# A nanobody against small nuclear ribonucleoprotein E

The target was small nuclear ribonucleoprotein E.

Target sequence: MSSHKATGKKSMLPPINLIFKYLQQQSPVTIWLYEQTQSRIQGKIRGFDEFMNIVIDDAVEISTKDGSKEELGRILLKGDNITLISSLDV

Starting nanobody, numbered sequentially along the chain: QVQLVESGGGLVQAGGSLRLSCVVSGSISYLIMMGWYRQAPGKQRELVAAIGSSGRTAYVDSVKGRFTISKDNAKKTVYLQMNSLKPEDTADYFCNLLSYSETILDVWGQGTQVTVSS

Folding the sequences together gives this model.
């Protein structure tokens, strides 16, 4: 269950066009995870599906408190754990 | 253990049409999310179209309205119908798996060459 589910739908599908755009442009993204507000994931989208299961290349976990970084390489994020995806604007 | 075979490319005059095919074989049961990429000489490979398991599609603006991605799950085949072709569409075209299983995402076929003459 996610506190940032879009309005009123039981089976929410992510906006395929937005994720497509991030991948196509090779735009770095910031990803926030459910119930993990003290860190975020940054990287580039390599693959995705309609359920927001997303493969991230060059993934880095960044602490919100002190900015410390942990390099994770290529990871798979399951859509149920993703709260928000945005362009990198930090 | 997954193989991708593209076909249907060729030489065509501007304004013409081609239909590309991509057959996916190996240890994969469903086409969950597929994309078509293209790579012009000296440029990076770029994603131009994608299709998901529900049939939802996405396209880069430069091909929207001209290209149509589709699939046949029973044949494990993805298609790209290219209409109103322009010289700037000249490239090698590749299909690729976009979803799940990180190791499969690095598998590429040989591609199929599309050349659009003026």
């Amino acid at each position: 269950m996610s506190s940032h589910k879009a309005t009123g739908k039981k089976s929410m599908l992510p906006p395929i066009n937005l994720i497509f755009k991030y991948l196509q442009q090779q735009s770095p993204v910031t990803i926030w995870l459910y119930e993990q507000t003290q860190s975020r994931i940054q990287g580039k989208i390599r693959g995705f599906d309609e359920f927001m299961n997303i493969v991230i290349d060059d993934a880095v976990e960044i602490s919100t408190k002190d900015g410390s970084k942990e390099e994770l390489g290529r990871i798979l994020l399951k859509g149920d754990n993703i709260t928000l995806i945005s362009s990198l604007d930090v | 253990q997954v193989q991708l075979v593209e076909s249907g490319g060729g030489l065509v005059q501007a304004g013409g049409s081609l239909r590309l095919s991509c057959v996916v074989s190996g240890s994969i049961s469903y086409l969950i999310m597929m994309g078509w990429y293209r790579q012009a000489p000296g440029k990076q490979r770029e994603l131009v179209a994608a299709i998901g398991s529900s049939g939802r599609t996405a396209y880069v603006d430069s091909v929207k309205g001209r290209f149509t991605i589709s699939k046949d799950n029973a044949k494990k085949t993805v298609y790209l119908q290219m209409n109103s072709l322009k010289p700037e569409d000249t490239a090698d075209y590749f299909c690729n798996l976009l979803s799940y299983s990180e190791t499969i995402l690095d598998v590429w076929g040989q591609g199929t060459q599309v050349t659009v003459s003026s």

All structures and binding outcomes described here were computed predictions, not measurements.

## CDR3 and the target's arginines

Applied to the starting design, the first incumbent, Leu105Val was predicted to disfavor binding strongly. The binder's Leu105 had lain against Arg46 and Val55 on the target's strands and made a backbone hydrogen bond to Arg46. With valine, the binder could not be placed reliably on the target. A shorter side chain that branches next to the backbone may have suited this loop poorly, but that was only an inference. Leucine stayed.

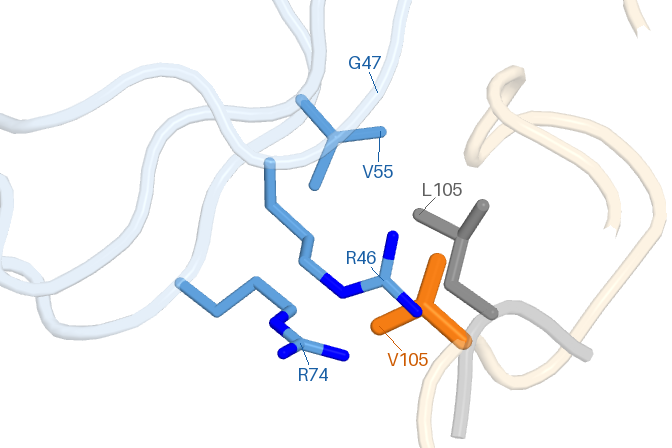
Leu105Val laid onto the earlier design's pose near target Arg46, Val55 and Arg74, with the old side chain gray, the new one orange and target residues blue. In every panel, a dashed line is a polar contact in that particular model; the text goes by what most predictions agree on, which may be fewer bonds.

In the Glu102Gly variant, predicted recognition of the target was better. Glutamate had rested against the target's Arg74, whereas glycine formed a backbone hydrogen bond to it. Binder Leu97 also gained a backbone hydrogen bond to target Arg46, while Tyr100 lost contact with target Leu76. Glycine permits backbone angles that other residues resist, which may have let CDR3 settle closer to the arginines. This variant became the incumbent.

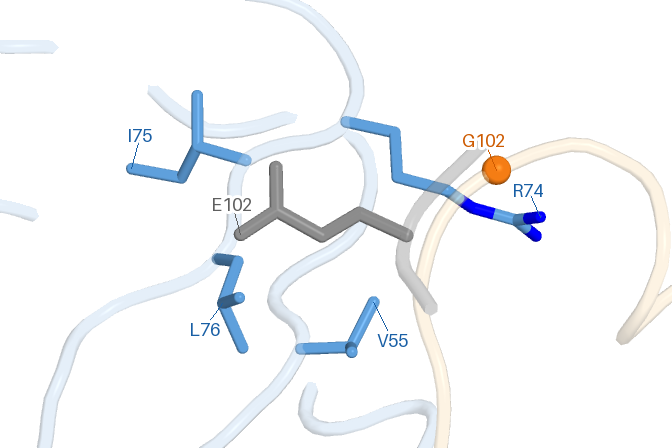
Glu102Gly beside target Val55, Arg74, Ile75 and Leu76.

## CDR2 along Phe20, Phe48 and Glu50

Introduced into this binder, Ala58Leu severely compromised the predicted affinity. Alanine had sat against Phe20 on the target's helix, and with leucine no dependable binding arrangement emerged. A larger nonpolar group is a reasonable neighbor for an aromatic ring, so the old contact alone did not explain the result. The variant was set aside.

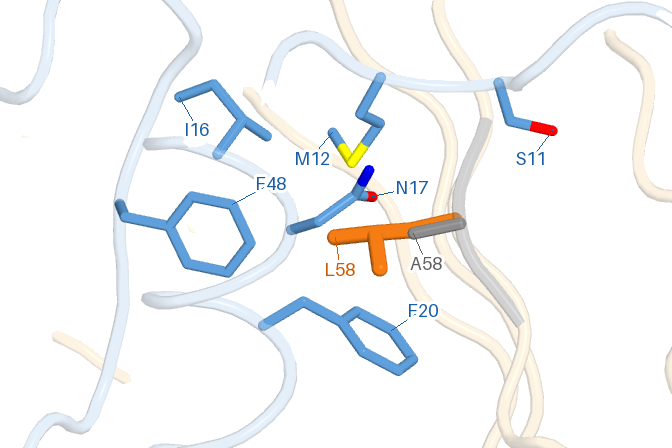
Ala58Leu laid onto the earlier design's pose near target Ile16, Asn17, Phe20 and Phe48.

In the presence of Gly52Leu, modelled binding appeared enhanced. Glycine had only grazed the target's Glu50, but leucine lay across Phe48, Asp49 and Glu50, plausibly filling empty space with nonpolar surface. The binder also changed position. Its Tyr30 gained a hydrogen bond to target Asp49, and its Ile32 reached Phe48 and Asp49. In exchange, binder Met33 left Asp49, Glu46 lost its hydrogen bond to target Gln24, and Ser53 lost its backbone bond to Glu50. Leu52 joined Gly102 in the new incumbent.

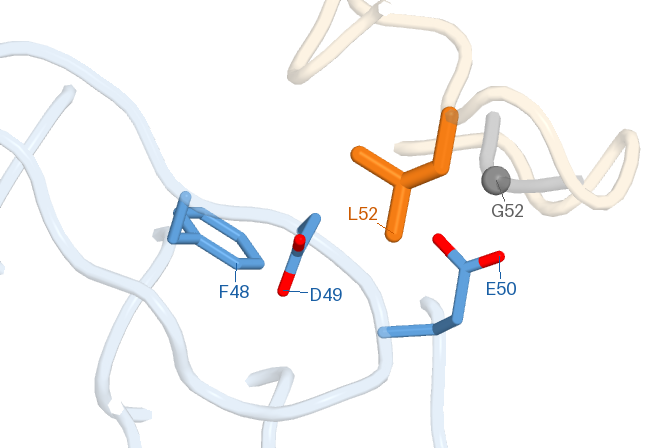
Gly52Leu beside target Phe48, Asp49 and Glu50.

For the binder carrying Ser54Arg and Ala58Leu, the predicted association was favored over the incumbent. Arg54 kept serine's contact and backbone hydrogen bond with the target's Glu50 and also reached Phe51, as suits a long, positive side chain beside an acid and an aromatic ring. Leu58 touched target Phe48 as well as Phe20. Binder Ser53, Gly55 and Arg56 gained backbone hydrogen bonds to Glu50.

Both replacements were carried forward, and neither could be credited alone. Ala58Leu had fared badly earlier, so its effect evidently depended on context, perhaps the repositioning that came with Leu52 or the presence of Arg54.

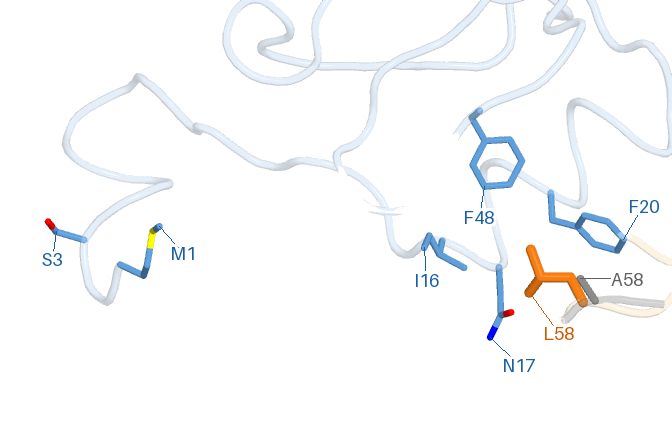
Ala58Leu among target Ile16, Asn17, Phe20 and Phe48.

## CDR1 and the surrounding loop positions

The effect of Ile32Ser was to reduce predicted target engagement. Isoleucine had leaned on the target's Phe48, while serine made no lasting contact. Binder Tyr100 gained a hydrogen bond to target Asp49, but this apparently did not make up for uncovering a hydrophobic ring. The incumbent stood.

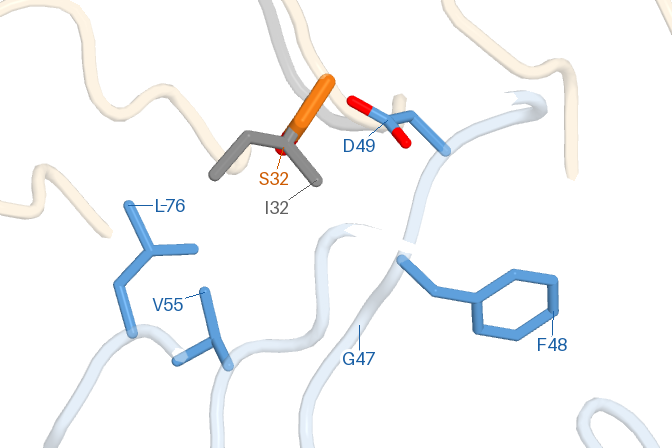
Ile32Ser near target Phe48, Asp49 and Val55.

Applied to the incumbent, Ile32Leu was binding-neutral in the prediction. Leucine preserved the contact with target Phe48 and also touched Asn53. The position seemed to need nonpolar bulk more than a particular branching pattern. With nothing gained, isoleucine was kept.

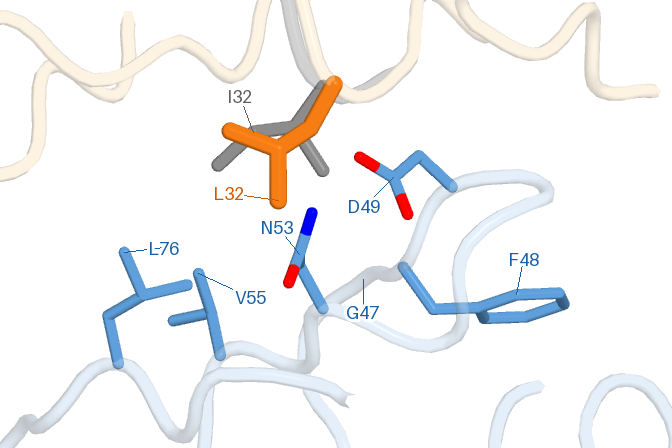
Ile32Leu near target Phe48, Asp49 and Asn53.

In the Thr57Ala variant, computed recognition was intact. Neither side chain made persistent contact with the target, so there was probably little to lose by removing the hydroxyl. Threonine remained.

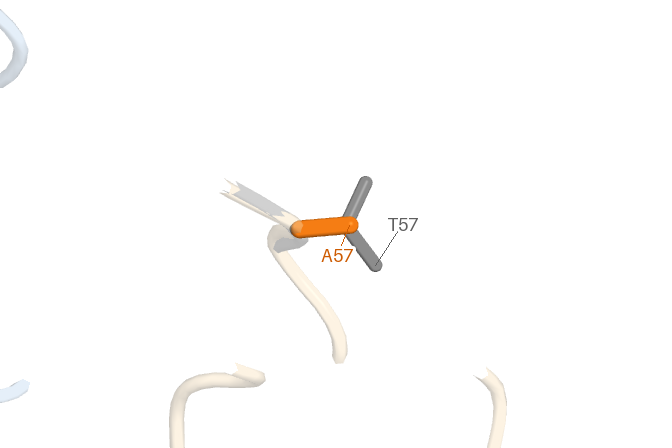
Thr57Ala, with no target residue close enough to be drawn.

Introduced together, Tyr100Ala and Asp106Glu gave a conserved predicted affinity. Alanine only brushed the target's Leu76, where tyrosine had made fuller contact. Glutamate retained aspartate's salt bridges to target Arg46 and Arg74, though it no longer nestled against Arg74. The arginines' flexible side chains could presumably accommodate either acid. The pair was not adopted.

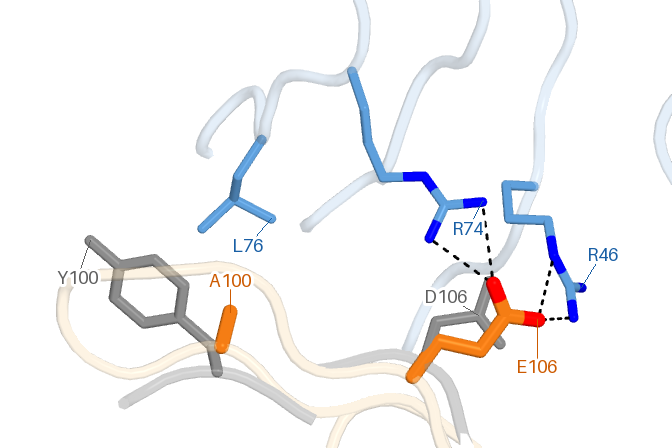
Asp106Glu and Tyr100Ala near target Arg46, Arg74 and Leu76.

In the presence of Ala50Ile and Asp106Ser, modelled binding appeared unaffected. Alanine had scarcely reached the target's Phe20, whereas isoleucine met Phe20, Leu23 and Phe48. Binder Leu47 also gained contact with target Gln24. Serine, however, gave up the salt bridges and made only a hydrogen bond to Arg46. A hydrophobic gain may have offset an electrostatic loss, or both may have mattered little. The incumbent was unchanged.

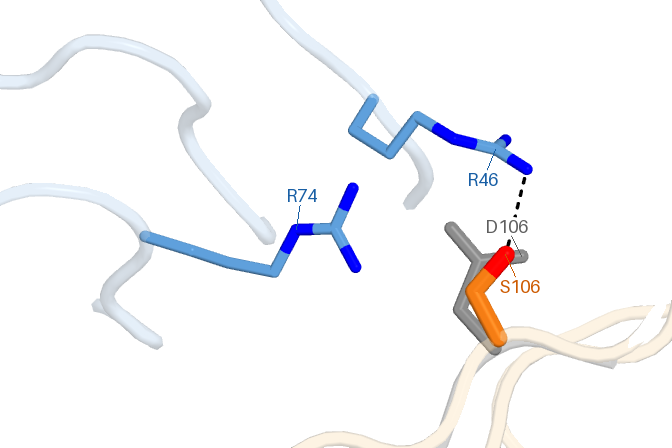
Asp106Ser beside target Arg46 and Arg74.

For the binder carrying Tyr30His and Tyr59Met, the predicted association was on par with the incumbent. Histidine did not reproduce tyrosine's hydrogen bond to target Asp49. Position 59 merely skimmed target Phe20 with either side chain, and binder Leu47 again reached Gln24. Neither replacement was kept.

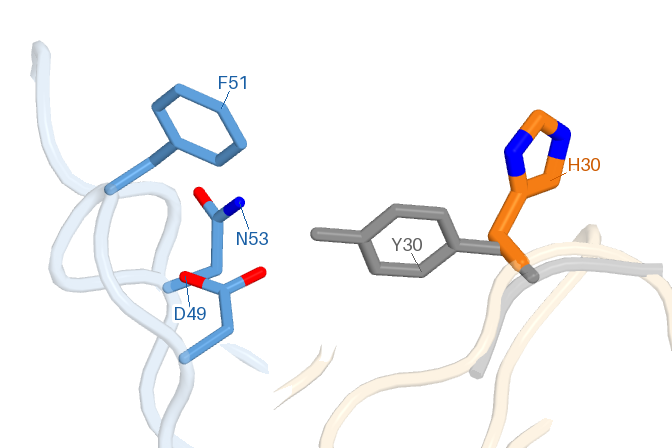
Tyr30His near target Asp49, Phe51 and Asn53.

The effect of Tyr30Ser on predicted engagement was negligible. Serine lost the hydrogen bond to target Asp49 and found no stable substitute. Made alone, this replacement suggested that the bond was worth little, perhaps because water can satisfy such polar groups equally well. Tyr30 stayed.

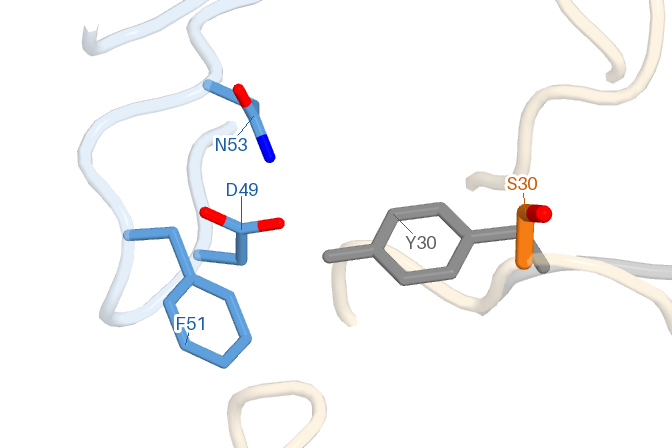
Tyr30Ser near target Asp49, Phe51 and Asn53.

Applied to the incumbent, Ile32Thr was predicted to disfavor binding. Threonine made only glancing contact with target Phe48 and Asp49, and the bond from binder Tyr30 to Asp49 disappeared. Threonine branches like isoleucine but is smaller and polar. Taken with the serine and leucine variants, this pointed to hydrophobic coverage of Phe48 as the job of position 32, and isoleucine was retained.

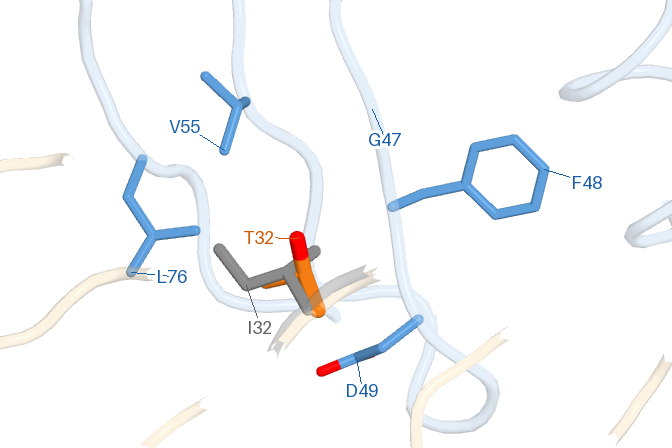
Ile32Thr near target Phe48, Asp49 and Val55.

## The Glu50 loop and the flanks of the interface

In the variant with Arg54His and Tyr59Phe, predicted recognition was far poorer. Histidine kept the contact and backbone hydrogen bond with target Glu50 but lost Phe51. Phe59, like tyrosine, hardly reached target Phe20. The binder moved, and its Tyr30, Ile32 and Met33 lost their respective contacts with target Asp49, Phe48 and Leu23. Met33 instead met Phe48 and Asp49, and binder Glu46 regained its bond to Gln24.

Since methionine had been tolerated at position 59, the loss of arginine's reach and charge was the likelier cause, although this pair could not establish that. The incumbent held.

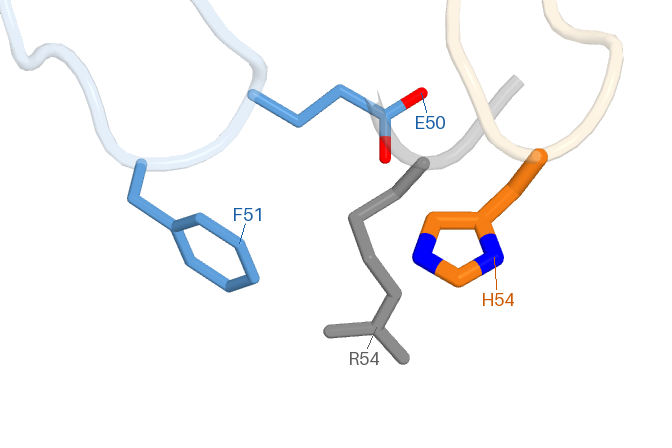
Arg54His beside target Glu50 and Phe51.

Introduced together, Thr57Pro and Leu98Ile left the predicted affinity conserved. Position 57 still had no sustained contact with the target. Leu98 had touched target Arg46, Gly47 and Val55, whereas isoleucine touched only Arg46, and binder Leu47 picked up Gln24. The narrower contact at position 98 seemed tolerable in this combination, but the pair was not carried forward.

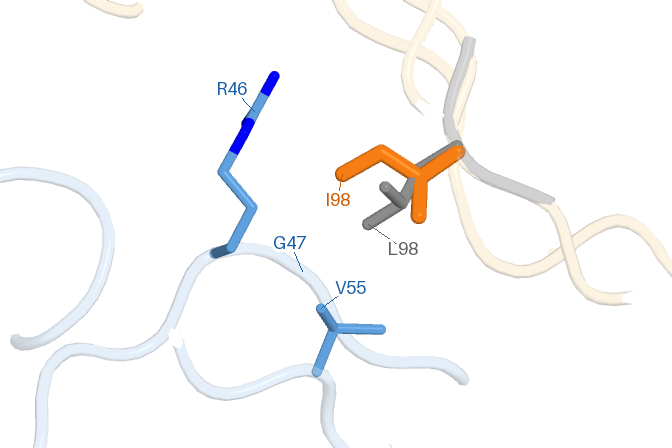
Leu98Ile near target Arg46, Gly47 and Val55.

In the presence of Tyr30Asn, modelled binding appeared unaffected. Asparagine can donate hydrogen bonds, but this shorter side chain did not maintain tyrosine's bond to target Asp49. As with histidine and serine, the loss carried no evident cost. The incumbent remained.

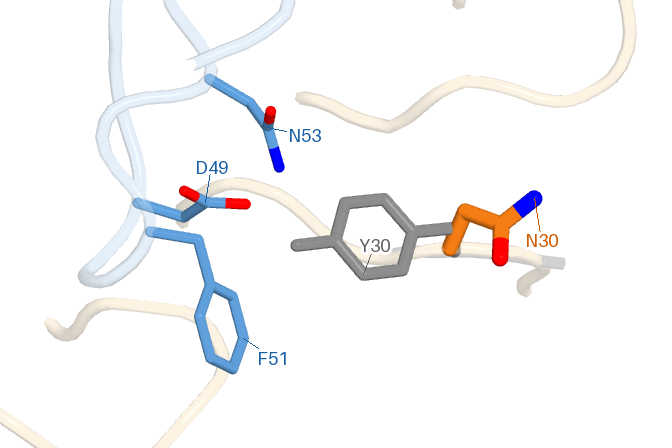
Tyr30Asn near target Asp49, Phe51 and Asn53.

For the binder carrying Arg56Thr, the predicted association matched that of the incumbent. Threonine kept the contact and backbone hydrogen bond with target Glu50 and added a further hydrogen bond to it. A positive charge was apparently unnecessary here, probably because the backbone did much of the work. Arg56 was left in place.

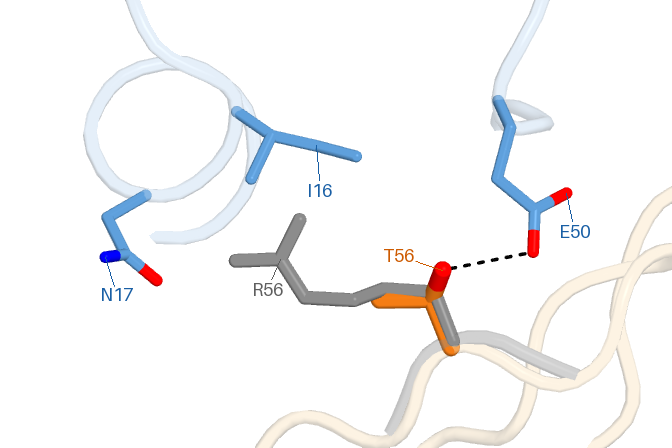
Arg56Thr near target Ile16, Asn17 and Glu50.

The effect of Tyr100Val was predicted engagement comparable to the incumbent's. Valine still rested on the target's Leu76, and binder Tyr30 made added contact with Asp49. An aromatic ring thus seemed dispensable at this position. The replacement was not adopted.

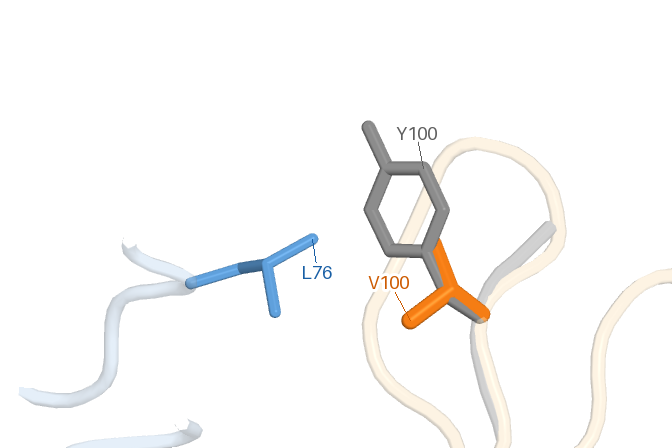
Tyr100Val beside target Leu76.

Applied to the incumbent, Tyr100His was predicted to be binding-neutral. Histidine lay against target Leu76, as tyrosine had. Together with the alanine and valine variants, this suggested a site indifferent to the size and polarity of these side chains. Tyrosine was kept.

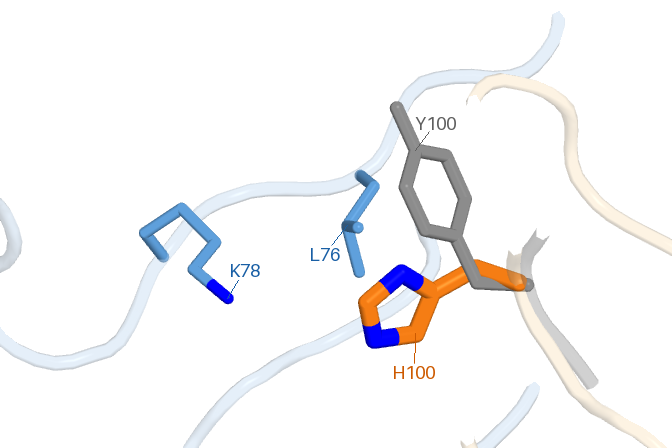
Tyr100His near target Leu76 and Lys78.

## The assembled interface

The best design carried Gly52Leu, Ser54Arg, Ala58Leu and Glu102Gly. It was predicted to bind far better than the starting nanobody, with a confidently modelled interface.

Final sequence: QVQLVESGGGLVQAGGSLRLSCVVSGSISYLIMMGWYRQAPGKQRELVAAILSRGRTLYVDSVKGRFTISKDNAKKTVYLQMNSLKPEDTADYFCNLLSYSGTILDVWGQGTQVTVSS

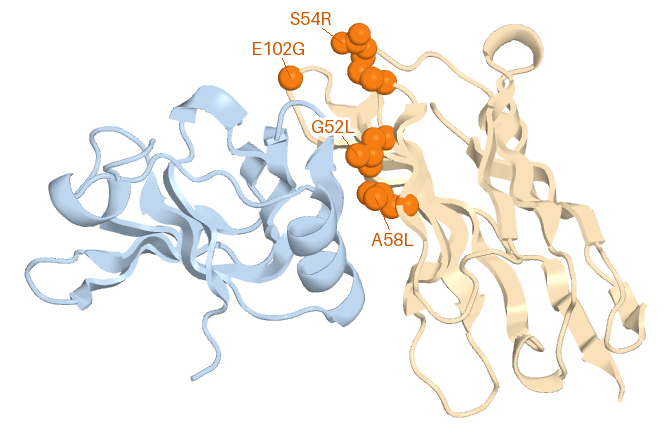
The whole final complex, with the target pale blue, the binder pale orange and side chains that differ from the start as orange spheres.

## What the target wanted from a binder

The predictions favored hydrophobic coverage of the target's Phe48 and neighboring Phe20. This came from isoleucine or leucine at binder position 32 and leucines at 52 and 58, with Met33, Leu47 and Val60 lying along the target's helix. Leu58 was favorable only in the company of Leu52 and Arg54.

At the target's Glu50 loop, the favored arrangement had binder residues 53 to 56 making backbone hydrogen bonds to Glu50 and a long, positive Arg54 extending to Phe51.

On the CDR3 side, the predictions favored glycine at 102. Binder Leu98 and Ile104 covered target Val55, while Tyr37, Asn96 and Asp106 gave target Arg46 polar partners. An acid at 106 also bridged to Arg74, although serine was tolerated alongside Ile50. Binder positions 30, 56, 57 and 100 accepted every replacement tried without benefit.

The predictions argued against small polar residues at 32, against the Arg54His and Tyr59Phe combination, and against valine at 105, which was tried only in the starting design.